The target is a DinB-like domain-containing protein.

Target sequence: MTKQFEIFRKTRIFALDYIKDLTTDQLNEIPKGFNNNIIWNLAHLISTPQAVCYYRLGLPIKVDENIFNNYRNGTLPQPFVNSHQIEEIKNLLIKNIDDLEQDYIDGLFHQSKSWTTKSGIELVTIEDNLKFLIWHDGTHIGVIMAMKKLVV

Starting minibinder: MSKSEKKIKKKLEKKLEKLLEKLEKEFKKALKSDNPEELFAIGIAMYFVAFAMAQLGGDVEMFDF

Predicted complex (target, then binder):
Amino acid sequence: MTKQFEIFRKTRIFALDYIKDLTTDQLNEIPKGFNNNIIWNLAHLISTPQAVCYYRLGLPIKVDENIFNNYRNGTLPQPFVNSHQIEEIKNLLIKNIDDLEQDYIDGLFHQSKSWTTKSGIELVTIEDNLKFLIWHDGTHIGVIMAMKKLVV
Amino acid sequence: MSKSEKKIKKKLEKKLEKLLEKLEKEFKKALKSDNPEELFAIGIAMYFVAFAMAQLGGDVEMFDF
Repeated sequence: MTKQFEIFRKTRIFALDYIKDLTTDQLNEIPKGFNNNIIWNLAHLISTPQAVCYYRLGLPIKVDENIFNNYRNGTLPQPFVNSHQIEEIKNLLIKNIDDLEQDYIDGLFHQSKSWTTKSGIELVTIEDNLKFLIWHDGTHIGVIMAMKKLVV
Repeated sequence: MSKSEKKIKKKLEKKLEKLLEKLEKEFKKALKSDNPEELFAIGIAMYFVAFAMAQLGGDVEMFDF
């Protein structure tokens, strides 16, 4: 699992580096053809592991409820995310991988339950879920890369 | 759009659909392997193939997560 957490961190470092020169306004812009923005997609990478690994199992989430609830699947972008909130989101992107790894090492997820994604993929173990989340990072980082071309 | 441009667009849409199907198969295989770099790469690739299909035809479901 060390390799999987290493790659998970690399996805987050890649995303942060990719957007490092964008302004608060650019991160908030909803580009033509999209229904959300870059900052929503960054924060969504925080909320989804919380939903899949913690909330689904009845475990306490490791982020403020506002971040969890405002950026879950199916939510709309906030009207405006300010620079302080953006910095909090950026810090959480890395911190939450470290927390997830520690909770994994501590055996927090030993009673993981299987579930099936909307596309019909069964995820049985916590390891299955962690691999799924790396793929999920890839899809949303793809979204961010496309959006950046439209806001710069 | 010229008749030639419409033919090229339709051919590209079919190739992208086939590529997306192959990527979905690779994703399912990668879930069963110990290769997380592949999962990250497949995620990016699947998004861009789906995005390109949407730009050409506007009738592809983006990923639900």

Every structure and outcome here is computed rather than measured, with the effect of each replacement inferred from a predicted interface.

Do Phe27Ser and Pro36Val in the binder damage binding? They do; predicted binding suffers badly. In the starting design, Phe27 on the first helix rests against the target's Ile121 and Trp135, and Pro36 on the second meets its Lys3, Gln4 and Ile7. Serine probably leaves a hydrophobic patch uncovered, but this design cannot be placed reliably, so its contacts are unknown. The start remains the best design so far.

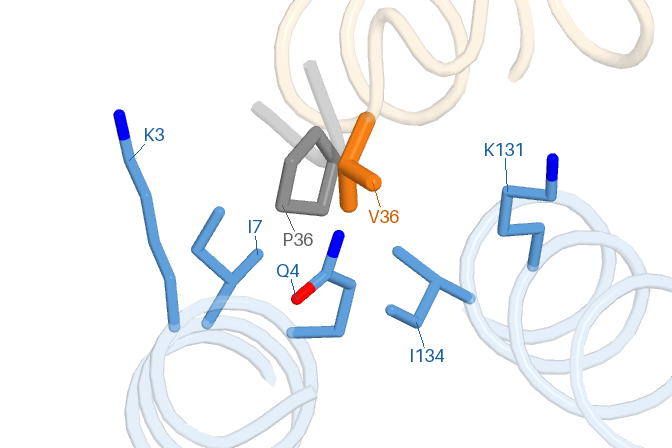
Pro36Val, with the old side chain gray, the new one orange, and target residues including Lys3, Gln4 and Ile7 blue. These views use one predicted model apiece and draw its polar contacts as dashes; some don't hold up in repeat predictions, and the text doesn't count them.

What do Ser33Phe and Phe51Leu do to the strength of the complex? They are predicted to weaken it greatly. Position 33 loses its backbone hydrogen bond to the target's Lys131. On the second helix, Phe51 lies against the target's Phe34, whereas leucine only grazes its Ala146. Either loss could matter, and neither replacement is kept.

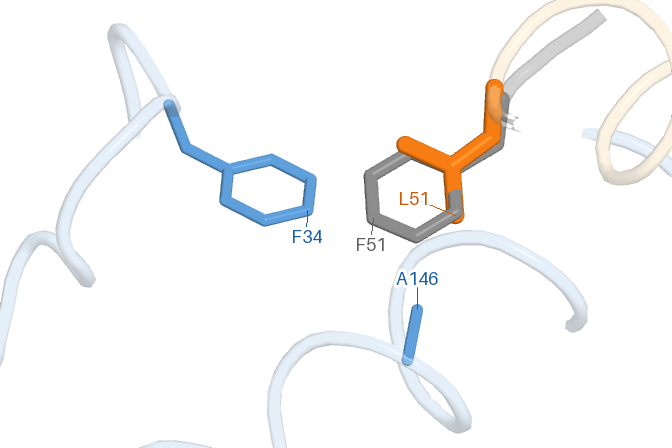
Phe51Leu beside the target's Phe34 and Ala146.

If we can afford only designs that improve binding, does Glu37Gln with Phe65Asn qualify? It doesn't; predicted binding goes down. Neutral Gln37 gives up a salt bridge to the target's Lys3. At the binder's tail, the backbone of Phe65 hydrogen bonds to the target's His44, His136 and His140, while Asn65 bonds instead to its Asn36, Gly74 and Thr75. The new contacts apparently do not repay what is lost.

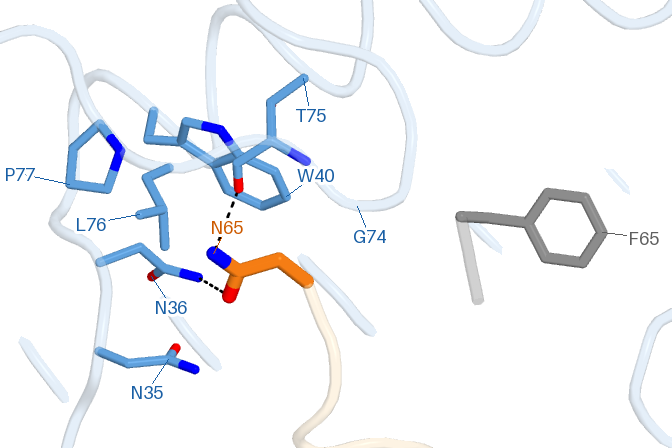
Phe65Asn, with the old binder laid onto the new pose, near the target's Asn36, Trp40, Gly74 and Thr75.

How is binding affected by Asp34Ser and Asp64Asn? Very negatively, in the prediction. Both sit in binder loops, where Asp34 hydrogen bonds to the target's Gln4 and Asp64 forms a salt bridge with its Lys118. Short serine finds no lasting partner, and uncharged asparagine only brushes the target's Asn73, suggesting that one or both polar links help hold the binder.

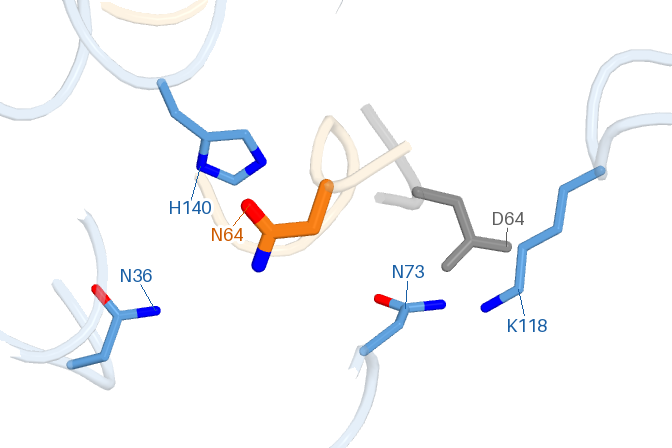
Asp64Asn with the target's Asn73 and Lys118.

Does the design with Phe27Pro and Asp64Glu show enhanced affinity over the best design so far? No, its predicted affinity is much diminished, and no dependable pose emerges. Glutamate keeps the charge that pairs with the target's Lys118. Proline removes the ring lying on the target's Ile121 and Trp135 and tends to break helices, making it the likelier, though unproven, cause.

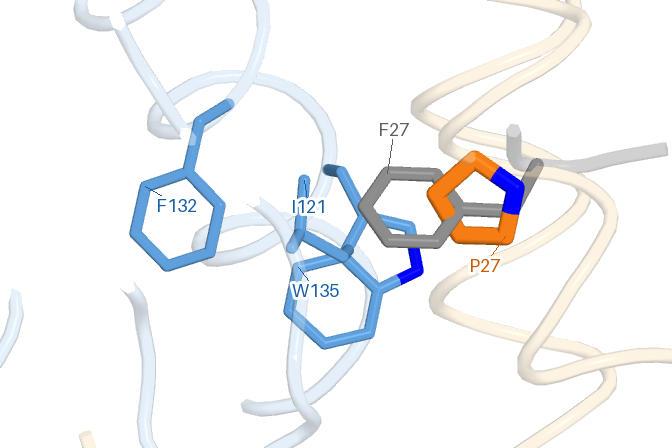
Phe27Pro beside the target's Ile121, Phe132 and Trp135.

Do Leu39Phe and Tyr47Phe harm binding? They do; modelled binding suffers. Both second-helix positions keep their target partners: Lys131, Ile134 and Trp135 for position 39, and Thr139, Gly142, Val143 and Ala146 for position 47. The binder's Phe40 and Asp64 lose some packing, but the contacts do not clearly explain the decline.

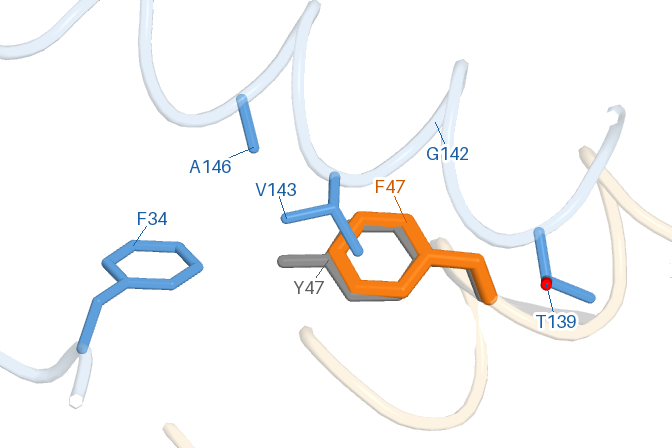
Tyr47Phe among the target's Thr139, Gly142, Val143 and Ala146.

What becomes of the complex with Phe40Ala and Asp64Ile? It is predicted to be far weaker. The ring of Phe40, on the second helix, covers the target's Thr11, Asp137, Gly138 and Ile141, a surface that alanine hardly reaches. Isoleucine cannot pair with the target's Lys118. The binder's Ile44 gains contact with the target's Gly138 and Ile141, apparently too little to compensate.

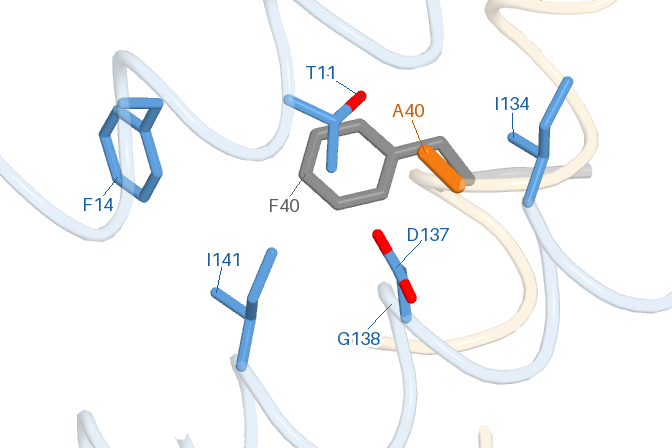
Phe40Ala facing the target's Thr11, Asp137, Gly138 and Ile141.

Would Ser33Gln with Phe48Ile earn a place on a budget reserved for improvements? It wouldn't; computed binding drops steeply. Ser33 bonds through its backbone to the target's Lys131, and Phe48 lies over its Gly142 and Met145. Isoleucine, branched close to the backbone, may fit that helical surface poorly, but the new pose is too uncertain to tell.

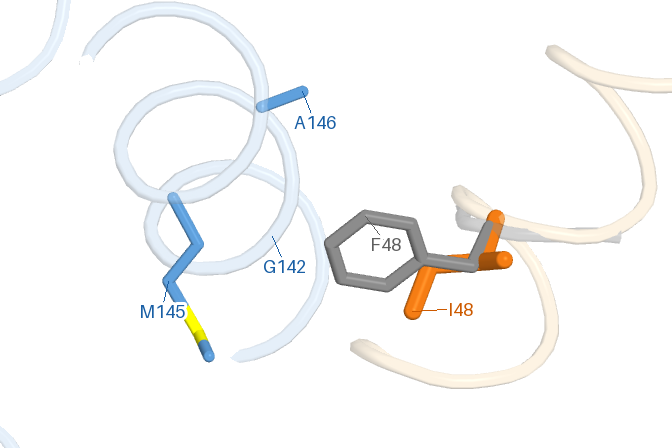
Phe48Ile near the target's Gly142, Met145 and Ala146.

How does binding respond to Ser33Leu and Asn35Phe? It is predicted to fall sharply. Ser33's backbone bond to the target's Lys131 disappears, as does loop residue Asn35's faint touch on its Lys3. Neither new side chain settles on the target, so the design seems to add greasy surface without burying it at the interface.

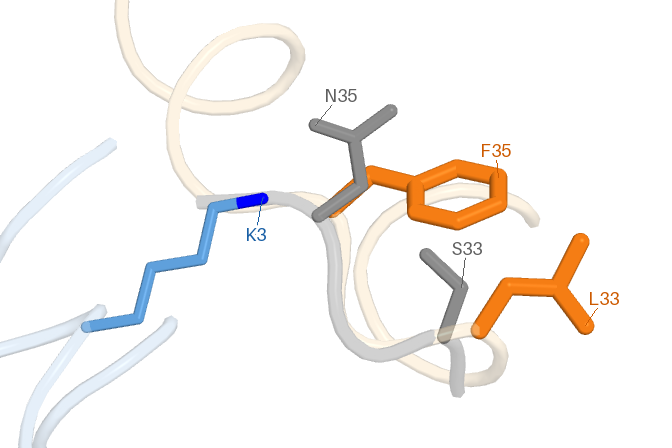
Ser33Leu and Asn35Phe with the target's Lys3.

Do Pro36Val and Phe40Tyr raise affinity above the best design so far? No, expected affinity is diminished. Val36 trades the target's Lys3 for its Ile134. Tyr40 keeps the target's Thr11, Gly138 and Ile141 but loses its Asp137, perhaps because the added hydroxyl shifts the ring. The binder's Asp34 also loses its hydrogen bond.

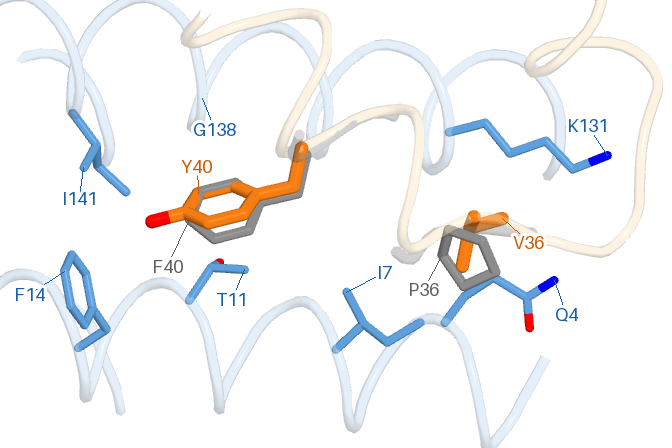
Phe40Tyr and Pro36Val among the target's Gln4, Ile7, Thr11 and Ile141.

Is binding damaged when Phe40Tyr comes with Phe51Trp? It is; predicted binding declines. The larger Trp51 holds the target's Phe34 and reaches its Ala146, while Tyr40 again loses the target's Asp137. Both tyrosine designs fall behind, hinting that a hydroxyl is unwelcome here, though neither tests it alone.

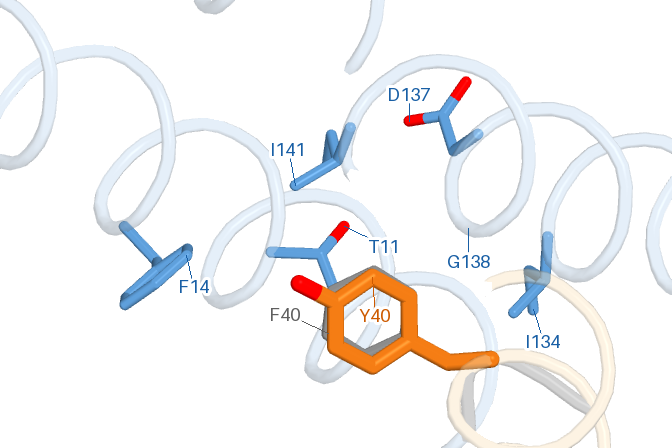
Phe40Tyr beside the target's Thr11, Asp137, Gly138 and Ile141.

What do Gly43Tyr and Phe51Ile do to the strength of the complex? They weaken it severely in the prediction, leaving no trustworthy pose. Gly43, on the second helix, sits just off the target's Trp135, Gly138 and Thr139, where tyrosine probably has no room. Isoleucine also removes the ring that meets the target's Phe34.

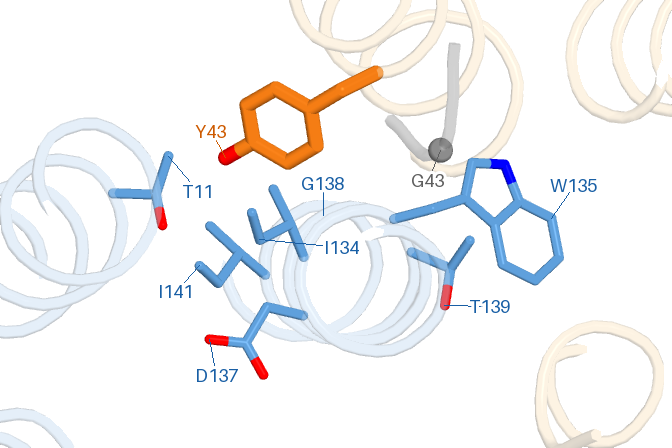
Gly43Tyr facing the target's Trp135, Gly138 and Thr139.

If only gains in binding are worth paying for, do Pro36Ala and Phe65Asp qualify? They do; predicted binding goes up. Small Ala36 keeps the target's Gln4 and Ile7. Asp65 gives up phenylalanine's packing against the target's Thr117 and Phe132, but hydrogen bonds to its His44 and His136 and rests on its Asn73. A carboxylate plausibly suits this histidine cluster, although either replacement could supply the gain. Both are carried forward in the new best design so far.

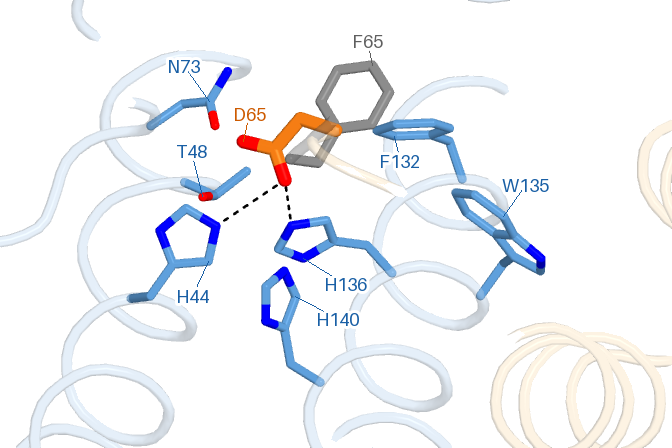
Phe65Asp among the target's His44, Asn73, His136 and His140.

How is binding affected by adding Lys32Asp and Phe40Met? Negatively, by prediction. First-helix Lys32 scarcely meets the target's Lys131, and aspartate finds no stable partner. Met40 keeps the target's Thr11 and Ile141 but loses its Phe14, Asp137 and Gly138, suggesting that a flexible chain fills this site less well than a flat ring.

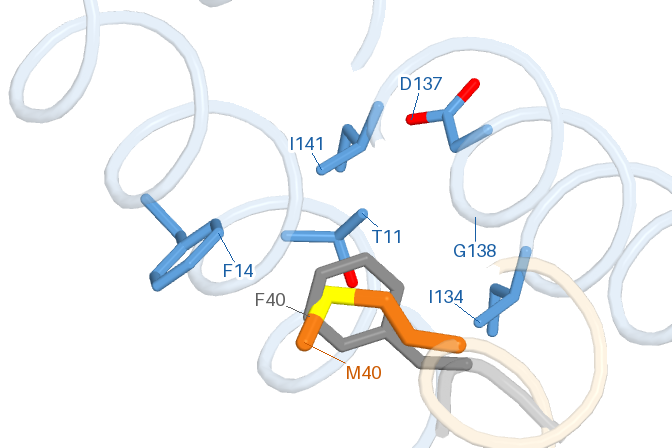
Phe40Met near the target's Thr11, Phe14, Gly138 and Ile141.

Does Glu37Gln with Asp64Asn enhance affinity over the best design so far? No, modelled affinity is lower. Position 37 touches the target's Ile7 either way, but Asn64 forfeits the salt bridge to its Lys118 and merely skims its Asn73. Losing that charge pair is the more evident explanation.

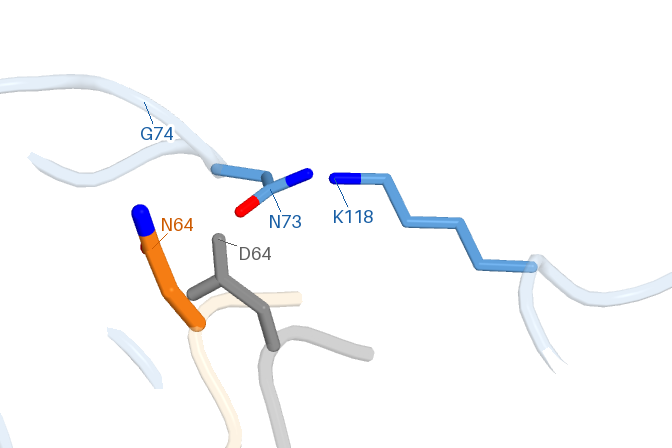
Asp64Asn beside the target's Asn73, Gly74 and Lys118.

Do Glu61Ala and Phe63Tyr hurt binding? They don't; predicted binding is about the same. In the binder's tail, position 61 has no lasting target contact before or after. Tyr63 lies on the target's Trp135 and Thr139 as phenylalanine does, adding a backbone hydrogen bond to the latter. Either ring seems to serve, and with no clear gain neither replacement is kept.

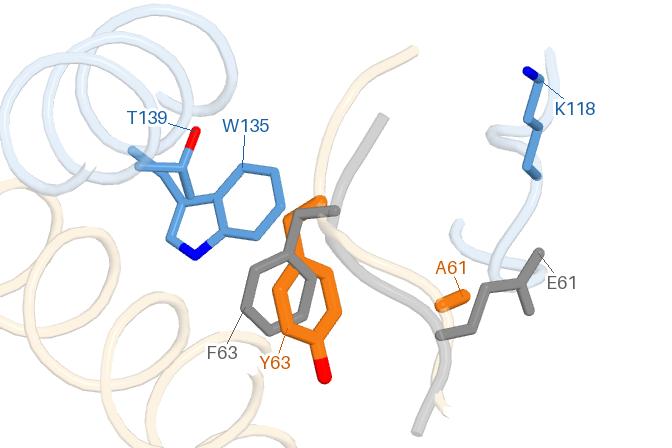
Phe63Tyr and Glu61Ala with the target's Lys118, Trp135 and Thr139.

What do Leu31Trp and Phe48Leu do to the complex? They are predicted to strengthen it. On the first helix, Leu31 meets only the target's Lys131. Tryptophan keeps that contact and its backbone bond while spreading over the target's Ile121, Leu123, Asp128 and Phe132. Leu48 retains the target's Gly142 but loses its Ala146, and the binder's Asp34 gains a salt bridge to Lys131 as Ser33 lets go. The broad indole ring probably drives the gain, though it is not tested alone. Both replacements join the best design so far.

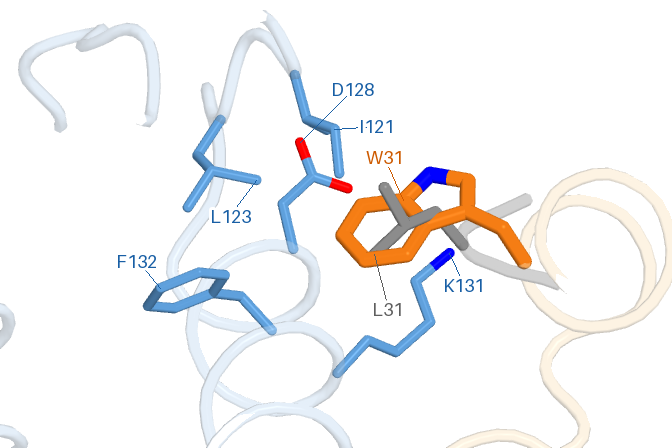
Leu31Trp among the target's Ile121, Leu123, Asp128, Lys131 and Phe132.

With funds only for stronger binders, do Phe40Leu and Phe51Pro make the cut? They don't; expected binding plunges, and the binder has no reliable placement. Leucine removes the ring covering the target's Thr11, Phe14, Gly138 and Ile141. Proline removes the ring on its Phe34 and Ala146, and may distort the binder's second helix.

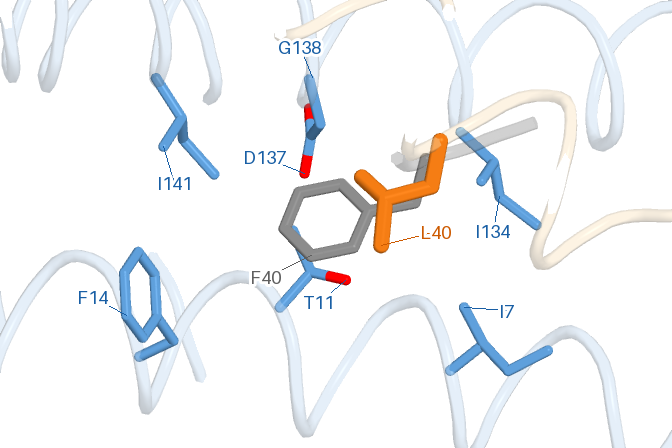
Phe40Leu facing the target's Thr11, Phe14, Gly138 and Ile141.

How does binding fare with Ala36Leu and Leu39Met? Far worse, as computed. Leu36 reaches beyond the target's Ile7 to its Gln4, Lys131 and Ile134, while Met39 stays on the target's Lys131. The contacts do not explain the drop, though extra bulk near the start of the second helix might crowd the fit.

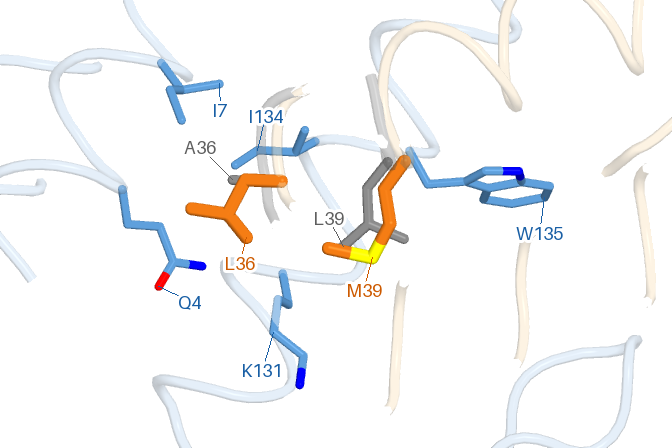
Ala36Leu and Leu39Met near the target's Gln4, Ile7, Lys131 and Ile134.

The best design overall carries Leu31Trp, Pro36Ala, Phe48Leu and Phe65Asp. Its interface is confidently modelled, and it is predicted to bind far better than the start.

Final sequence: MSKSEKKIKKKLEKKLEKLLEKLEKEFKKAWKSDNAEELFAIGIAMYLVAFAMAQLGGDVEMFDD

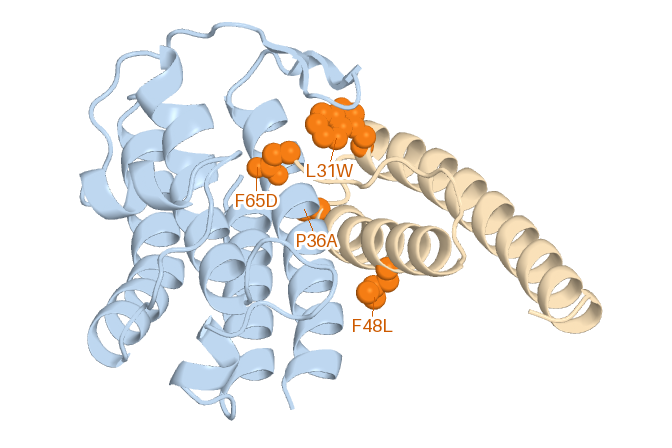
The whole final complex, with the target pale blue, the binder pale orange, and side chains that differ from the start as orange spheres.

So what does this target want from a binder? Since replacements come in pairs, each preference is an inference. On the binder's first helix, the predictions favor large aromatics: Phe27 against the target's Ile121 and Trp135, and Trp31 across the patch around its Leu123 and Phe132. On the second helix, they favor small residues at 36 and 43, leucine at 39, and phenylalanine at 40 between the target's Thr11 and Ile141. The binder's Ile44, Tyr47 and Leu48 continue along the target's helix from Gly138 to Val143, and Phe51 meets the target's Phe34. In the binder's loops, the predictions favor aspartates: Asp34 for the target's Lys131, Asp64 for its Lys118, and Asp65 for its His44, His136 and His140.

They disfavor proline in place of the helical aromatics, bulk at 33, 36 or 43, a smaller or hydroxyl-bearing side chain at 40, and loss of the charge at 64. Touching more of the target does not by itself improve predicted binding.